An Antibody Fv on a Bacterial Methylated-DNA–Protein-Cysteine Methyltransferase: Substitutions at the Interface

The target is a bacterial methylated-DNA–protein-cysteine methyltransferase, a member of a family that repairs alkylated DNA; the sequence used may be one domain of it. The surface covered by the antibody has three parts. A helix near the start of the chain presents Lys13, His14 and Met17. A helix near the end presents Glu80, Leu81, Tyr84, Trp88 and Leu92. Between them runs a loop from Leu53 to Ile60, with Tyr56, Pro57 and Ile58 near its middle. The surface is largely apolar, with polar and charged groups toward its edges.

Target sequence: MSKHRKTKKDNTKHRVMQAISEIPFGKTISYSQLAKNIGEKGKTRYIASFLKLNAYPIAIPCHRVIKKDGDYGNYALGKELKKYLIEWEKKLIKP

The binder is an antibody Fv, a heavy and a light variable domain. Residues are numbered sequentially along each chain.

Starting antibody sequence: VH: QVQLKESGPDLVQPSQTLSLTCTVSGFSLDRYFVHWVRQPPGKGLEWVGTLLPGGFTLYNSALKSRLSISRDTSKNQVFLKLSSLETEDTAMYYCTRMISPRPPEYDKGYWGQGTSVTVSS VL: DIQMTQTTSSLSASLGDRVTFSCRASQDVYNYLNWYQQKPDGTVKLLIFYASRLHSGVPSRFSGSGSGTDYSLTIANLEQEDFATYFCQQVFELPPTFGSGTKLEIK

The two are predicted to dock like this:
Amino acid sequence: MSKHRKTKKDNTKHRVMQAISEIPFGKTISYSQLAKNIGEKGKTRYIASFLKLNAYPIAIPCHRVIKKDGDYGNYALGKELKKYLIEWEKKLIKP
Amino acid sequence: QVQLKESGPDLVQPSQTLSLTCTVSGFSLDRYFVHWVRQPPGKGLEWVGTLLPGGFTLYNSALKSRLSISRDTSKNQVFLKLSSLETEDTAMYYCTRMISPRPPEYDKGYWGQGTSVTVSS
Amino acid sequence: DIQMTQTTSSLSASLGDRVTFSCRASQDVYNYLNWYQQKPDGTVKLLIFYASRLHSGVPSRFSGSGSGTDYSLTIANLEQEDFATYFCQQVFELPPTFGSGTKLEIK
């Protein structure tokens, strides 16, 4: 029972972390789109819970996941930093 | 021609404040993360903290109450201050530009040579 | 904090050999795992990031593998310049922690 449930949760978390790592620099996606991209449509809150980590922003670009209405939302390292990183990345990809 | 070079005192006393400077060249502090990492004698590497673009900082929680990382962009310098020194703070201190979240730069990581700091009465 | 364990402190190998370094995390780090080379003079270089991705300019004889809690670095066809100490580092969560290192001695 518990062994199988742990493996299933671990596999989902692996897919979430990989999908986040693939969001291009200067781009963002919504939490609902992230859930859809990994085959978990309709489980947005569950998927978003994996982003509560103290992510290291050089390796895990969790700041690139925002609300579907365009609101940047919360961030484990603070909203001010999230806003700065998103806007900073967008400026750097402009020619 | 990217370079990072650490400088500061090699011998300090307990309870004093360590002040180190990382002087960088060949890149802008507004484009790259700069990290401080230390290595106590005979031990492994320990992350101290990170300076992000825009002057934001991340600190190792074990050191946070004593730690300050700052910059002077006009001089291409990053500073480390560690207060209330203990003998356990004896280490080689490195500043490093690890992989940037910006794609072209993520394939170039650079480390300073390190500077040795001894905390002893 | 996530502990990174490299149980072997030193290895000896001959030029041309294949050598493998091991690294174990105290919990899953989801492939957010780097490998570094530290030369005797103290210089440090990134070799591998995201468990298996070769950093630019690193010879193809270096490779990384593993998942979950168990990761490995392999050097095929050892060369003289490979004499160094090799560290793993997890970059999954703060603080990004390092292993204690494995020293490679070439004979």

No experiment stands behind what follows: the structures and the effects on binding are all computational predictions. In the starting model the heavy chain lies over the later helix and the loop, where heavy Phe56 rests on Glu80, Leu81 and Tyr84, and heavy His35 hydrogen-bonds to Tyr56. The light chain covers the early helix and the other side of the loop, with light Tyr30 against Lys13, His14 and Met17. Each mutant below is compared with the parent sequence, meaning the best design up to that point.

The first mutant carries the heavy-chain substitution L58Y. In the parent sequence heavy Leu58, in CDR-H2, sits against the target's Pro57. The mutant shows a predicted loss of binding, and the parent sequence is kept. Tyr58 leaves Pro57 and lies on Leu77 instead, while heavy His35 loses both its hydrogen bond and its contact with Tyr56. The larger, more polar side chain probably fits this apolar spot less well than leucine does.

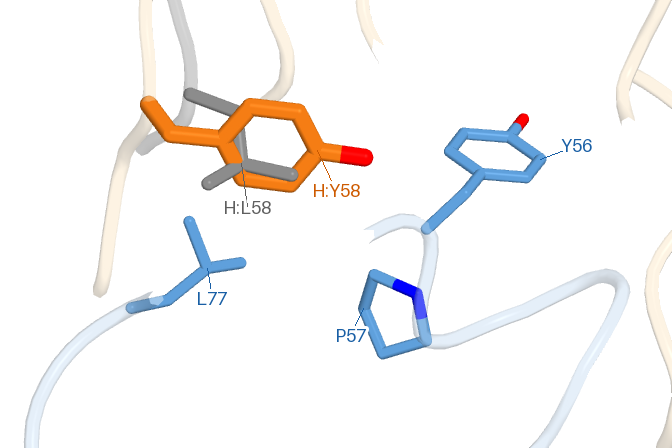
Heavy L58Y near target residues Tyr56, Pro57 and Leu77, with the old side chain in gray, the new one in orange and the target in blue. Here and below, any dashes link polar atoms that lie close in one sampled model; only those that persist from model to model count as bonds in the text.

The second mutant combines heavy L58Y with heavy P103T. Heavy Pro103, in CDR-H3, rests on the target's Phe25. Here the modelled interface deteriorates severely, and the parent sequence stands. Thr103 still reaches Phe25 and Tyr58 again lies on Leu77, but the whole antibody settles differently on the target, and His35 loses Tyr56 once more. Because L58Y alone costs less, P103T seems to add to the damage, perhaps because threonine offers Phe25 a more polar surface than proline.

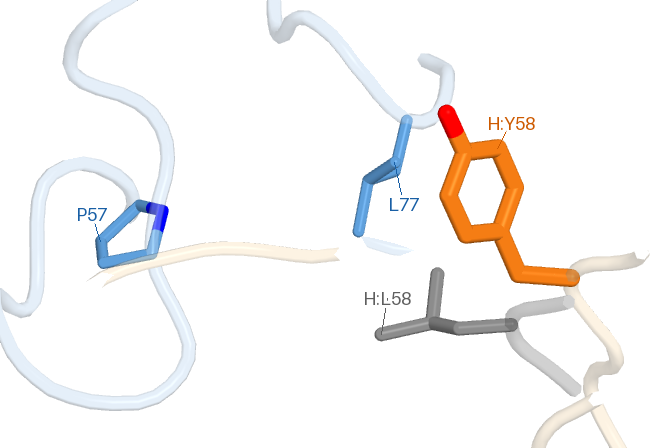
Heavy L58Y, modelled together with P103T, near target residues Pro57 and Leu77.

In the third mutant the substitution is heavy H35W. His35, in CDR-H1, both hydrogen-bonds to the target's Tyr56 and lies against it. The substitution is predicted to impair binding and is not carried forward. Trp35 keeps both interactions, so the change shows elsewhere: heavy Pro103 loses Phe25, light Phe92 loses Leu53, and light Leu94 loses its backbone hydrogen bond with Asn54. The bulkier tryptophan may crowd a position that histidine already fills.

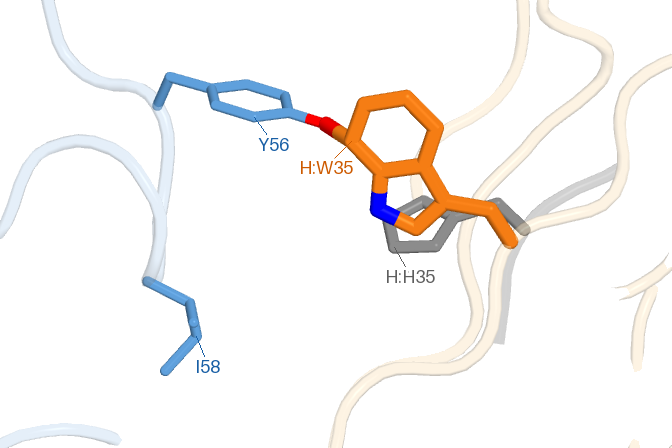
Heavy H35W near target residues Tyr56 and Ile58.

The fourth mutant changes the light chain twice, with Y30N in CDR-L1 and P96F in CDR-L3. Tyr30 spreads over Lys13, His14 and Met17 of the early helix, and Pro96 rests on Tyr56. Together the substitutions bring a predicted loss, and the parent sequence remains. Asn30 hydrogen-bonds to His14 but no longer reaches Lys13 or Met17, while Phe96 stays on Tyr56. Asparagine's smaller side chain plausibly covers less of the helix, though the pair does not show which substitution matters more.

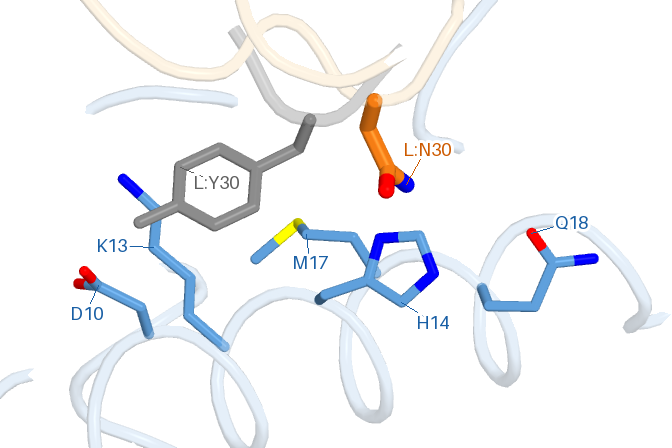
Light Y30N near target residues Asp10, Lys13, His14, Met17 and Gln18.

The fifth mutant carries light L94F. Leu94, in CDR-L3, lies among Asn54, Tyr56 and Leu77, and its backbone pairs with that of Asn54. With phenylalanine there, the modelled interface deteriorates, and the substitution is dropped. Phe94 turns to Tyr56 and Ile58, its backbone now pairs with Tyr56, and the antibody as a whole shifts. Heavy His35 loses Tyr56 and heavy Leu58 loses Pro57. The larger aromatic ring is probably too big for the place leucine occupies.

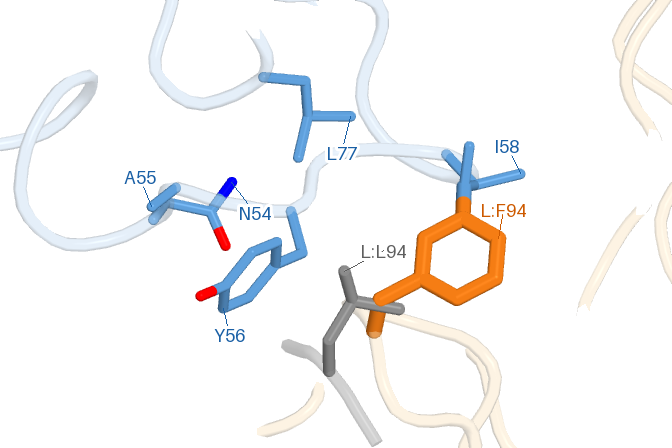
Light L94F near target residues Asn54, Ala55, Tyr56, Ile58 and Leu77.

The sixth mutant has heavy S100T. Ser100, in CDR-H3, only grazes the target's Ile58. Predicted binding is essentially unchanged, so the parent sequence is retained. Thr100 makes fuller contact with Ile58, as its additional methyl group would allow, but the gain in contact brings no clear predicted benefit.

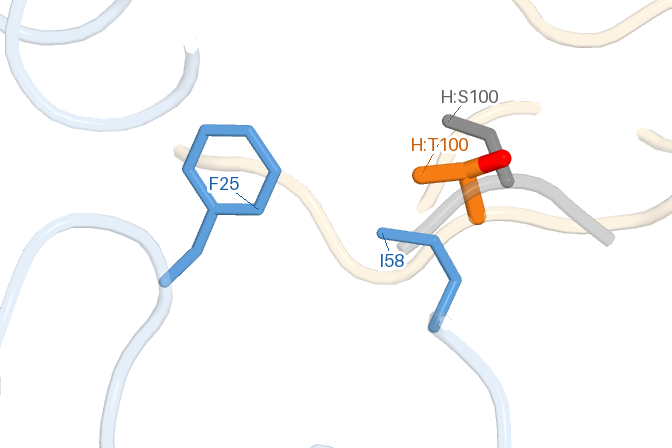
Heavy S100T near target residues Phe25 and Ile58.

The seventh mutant pairs light Y30K with light L94T. Tyr30 covers Lys13, His14 and Met17, while Leu94 lies among Asn54, Tyr56 and Leu77 and holds its backbone hydrogen bond with Asn54. The pair is predicted to impair binding and is set aside. Lys30 keeps only His14, and Thr94 does no more than skim Ala55 and Tyr56, without the backbone bond. Both substitutions remove apolar surface, and a lysine near the target's Lys13 may also be unwelcome; their separate shares cannot be told apart.

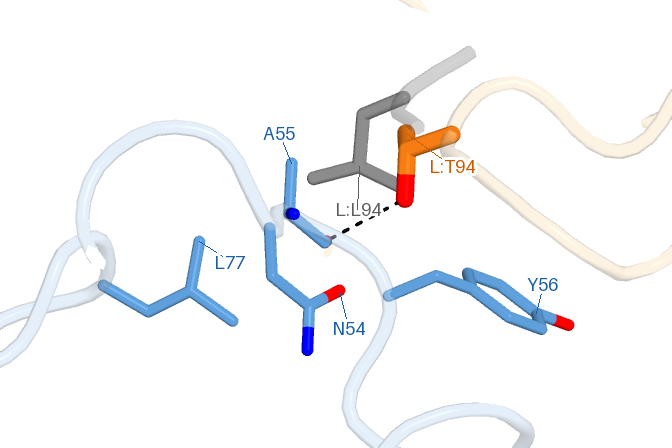
Light L94T, modelled together with Y30K, near target residues Asn54, Ala55, Tyr56 and Leu77.

The eighth mutant carries heavy I99V. Ile99, in CDR-H3, makes only marginal contact with the target's Ile58. The model finds no real difference in binding, and isoleucine stays. Val99 touches Ile58 just as lightly, although heavy His35 now reaches that residue too. One apolar side chain replaces another of similar size, which fits the neutral result.

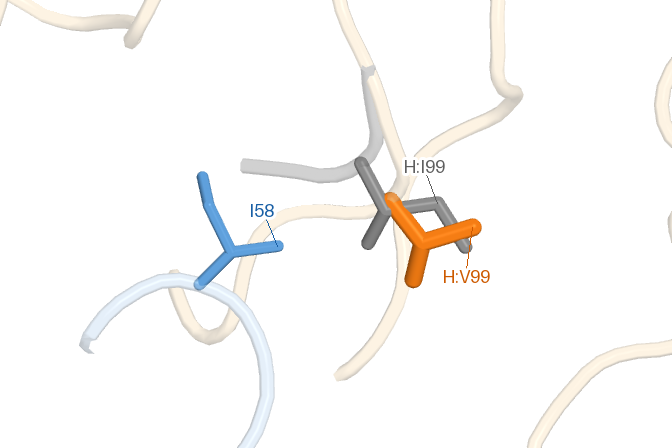
Heavy I99V near target residue Ile58.

The ninth mutant has two light-chain substitutions in CDR-L3, E93L and P96L. Glu93 scarcely meets the target, at Asn54, and Pro96 rests on Tyr56. The modelled interface improves, and both substitutions enter the parent sequence. Leu93 now lies on Leu53 and Ala55, while Leu96 keeps Tyr56; heavy Phe33 also gains Tyr56. Exchanging a charged side chain for an apolar one beside Leu53 and Ala55 is a likely contributor, but the two substitutions are not separated.

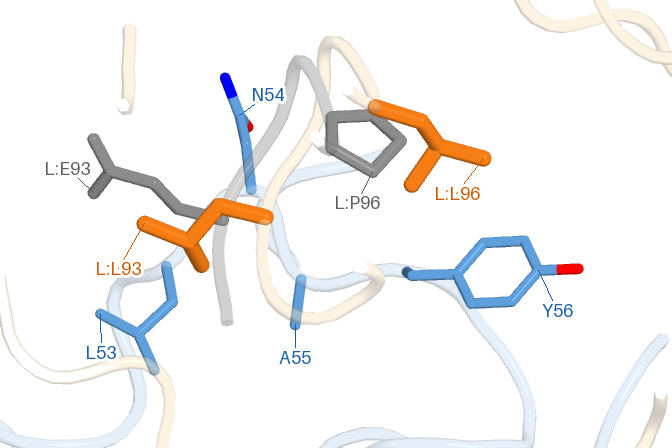
Light E93L and P96L near target residues Leu53, Asn54, Ala55 and Tyr56.

The tenth mutant returns to heavy position 58 with L58F, on the updated parent sequence. Leu58 there touches only Pro57. The result is a predicted gain, and Phe58 is carried forward. The new ring keeps Pro57 and adds Leu77 and Leu81, outweighing in the prediction some contacts lost elsewhere, including heavy Pro103 on Phe25. A large side chain without a polar group seems to suit this apolar patch, whereas the tyrosine tried earlier gave up Pro57.

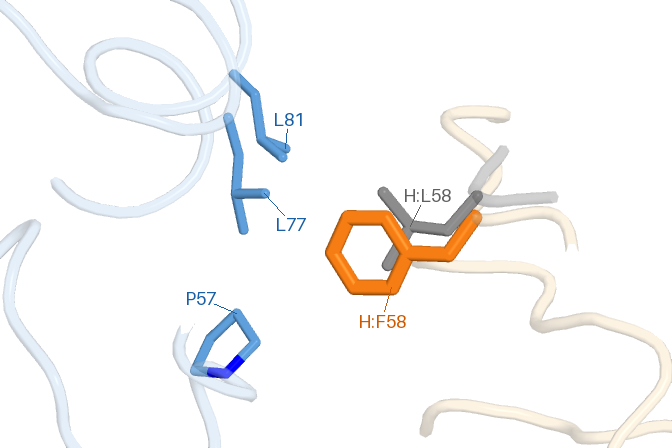
Heavy L58F near target residues Pro57, Leu77 and Leu81.

The eleventh mutant carries light L94Y. In the current parent sequence Leu94 touches Tyr56 and Leu77 and keeps its backbone hydrogen bond with Asn54. The substitution brings a large predicted loss, and leucine remains. Tyr94 moves to Pro57 and Ile58, and the contacts with Tyr56 and Leu77 disappear along with the backbone bond. As with phenylalanine, a bulky aromatic side chain appears unable to take leucine's place.

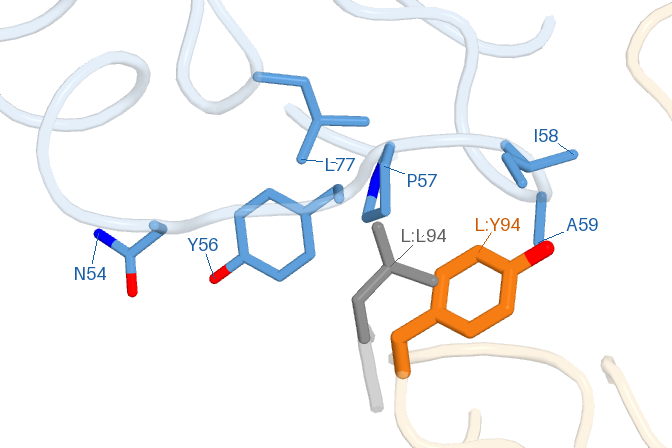
Light L94Y near target residues Asn54, Tyr56, Pro57, Ile58, Ala59 and Leu77.

In the twelfth mutant the substitution is heavy L52I. Leu52, in CDR-H2, lies against the target's Leu81. Binding is predicted to weaken, and the parent sequence is unchanged. Ile52 still rests on Leu81 and no other contact is seen to change, so the contacts do not explain the loss.

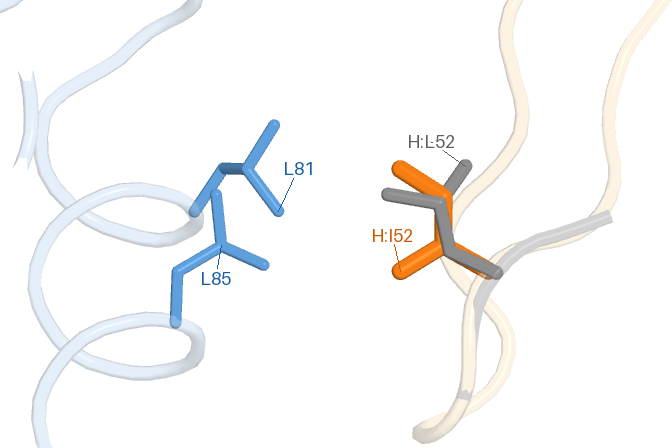
Heavy L52I near target residues Leu81 and Leu85.

The thirteenth mutant joins heavy F58W to light V91E. Phe58 covers Pro57, Leu77 and Leu81; Val91, in CDR-L3, rests on Tyr56. The modelled interface deteriorates, and neither substitution is kept. Trp58 holds all three contacts and adds Tyr56, while Glu91 also stays on Tyr56. One possible cause is the glutamate, whose charge gains no hydrogen bond with the target, but the pairing leaves the source of the loss open.

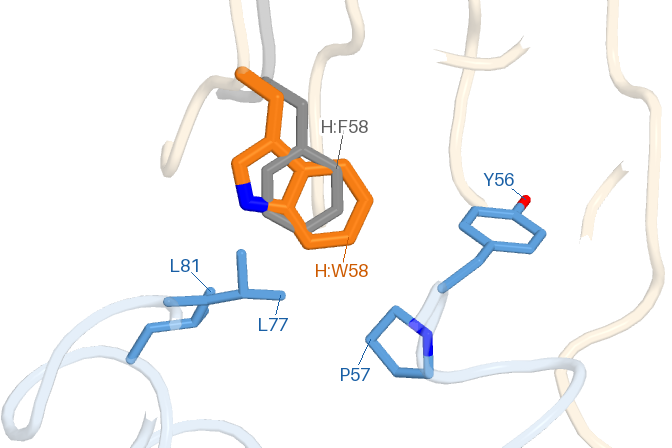
Heavy F58W, modelled together with light V91E, near target residues Tyr56, Pro57, Leu77 and Leu81.

The fourteenth mutant carries heavy R31D. Arg31, in CDR-H1, lays its long side chain on the target's Leu92. This substitution is predicted to impair binding, and arginine stays. Asp31 only brushes Trp88 and Leu92, and new contacts from heavy Pro101 to Trp88 and heavy Pro103 to Phe25 do not make up for it. The shorter, charged side chain probably covers Leu92 poorly.

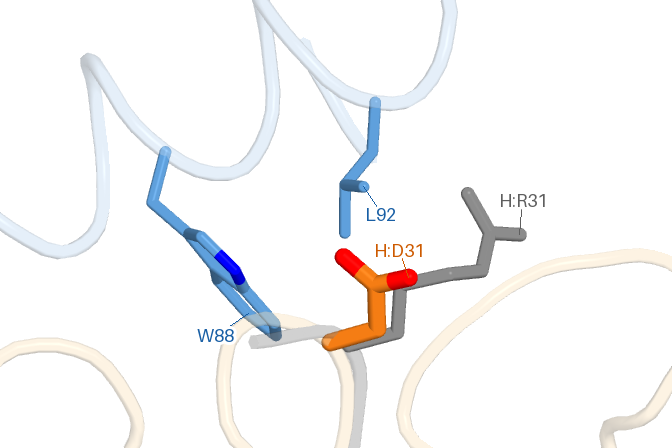
Heavy R31D near target residues Trp88 and Leu92.

The fifteenth mutant has light L93F. Leu93, one of the residues introduced earlier, lies on Leu53 and Ala55. Predicted binding falls sharply, and leucine is retained. Phe93 loses Leu53 and only skims Asn54, Ala55 and Tyr56, while light Val91 loses Tyr56. The ring is probably too large to settle where leucine does.

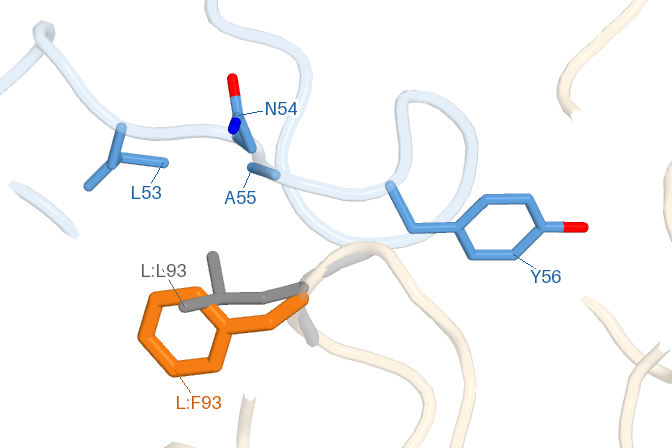
Light L93F near target residues Leu53, Asn54, Ala55 and Tyr56.

The sixteenth mutant carries heavy I99D. Ile99 still makes only slight contact with Ile58. The substitution is predicted to improve binding, and Asp99 joins the parent sequence. It hydrogen-bonds to Tyr56 and lies against both Tyr56 and Ile58; heavy Pro101 gains Trp88, while light Val91 loses Tyr56. The likely reason is that a polar side chain finds a polar partner in Tyr56, which isoleucine could not use.

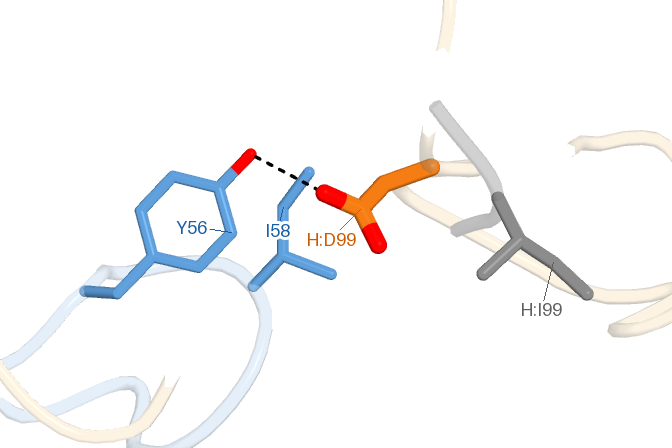
Heavy I99D near target residues Tyr56 and Ile58.

This sixteenth mutant is the best design overall. It differs from the start by heavy L58F and I99D and light E93L and P96L, and its predicted binding is far better than that of the starting antibody.

Final antibody sequence: VH: QVQLKESGPDLVQPSQTLSLTCTVSGFSLDRYFVHWVRQPPGKGLEWVGTLLPGGFTFYNSALKSRLSISRDTSKNQVFLKLSSLETEDTAMYYCTRMDSPRPPEYDKGYWGQGTSVTVSS VL: DIQMTQTTSSLSASLGDRVTFSCRASQDVYNYLNWYQQKPDGTVKLLIFYASRLHSGVPSRFSGSGSGTDYSLTIANLEQEDFATYFCQQVFLLPLTFGSGTKLEIK

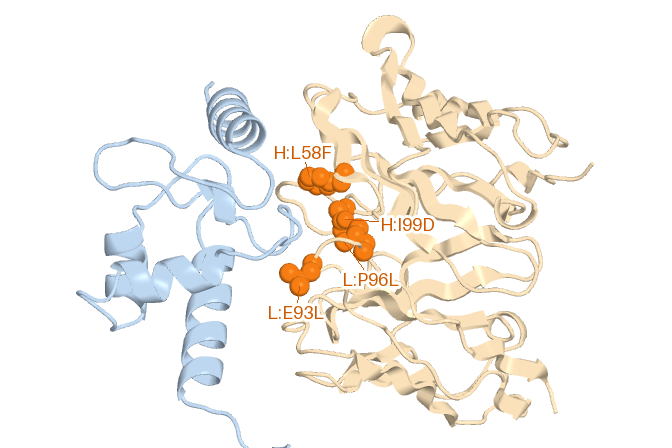
The whole final complex, with the target in pale blue, the antibody in pale orange and the side chains that differ from the start as orange spheres.

What this target wants from a binder, as far as the predictions go, is apolar cover over the loop and later helix, with polar groups where they find partners. Tyr56 is the center. Heavy His35 and Asp99 both hydrogen-bond to it, and light Leu96 rests on it. The predictions favor histidine over tryptophan at heavy 35, and aspartate over isoleucine or valine at heavy 99.

At heavy 58 they favor phenylalanine, which spans Pro57, Leu77 and Leu81. Tyrosine does worse than leucine there, and tryptophan remains unresolved because it was tried only alongside light V91E. Heavy Leu52 is best left alone, as even isoleucine is predicted to cost binding, and heavy Arg31 is favored over aspartate for covering Leu92.

On the light chain, position 94 calls for leucine: phenylalanine and tyrosine both lose, and threonine loses in company with Y30K. Position 93 favors leucine over phenylalanine, while the gain over the original glutamate came jointly with P96L. Tyrosine at light 30 covers the early helix broadly, and both mutants that replace it are predicted to be worse, though each carries a second substitution.

The things to avoid are oversized rings at light 93 and 94, and a charge that finds no partner. Added contact alone is no guarantee, as heavy S100T shows.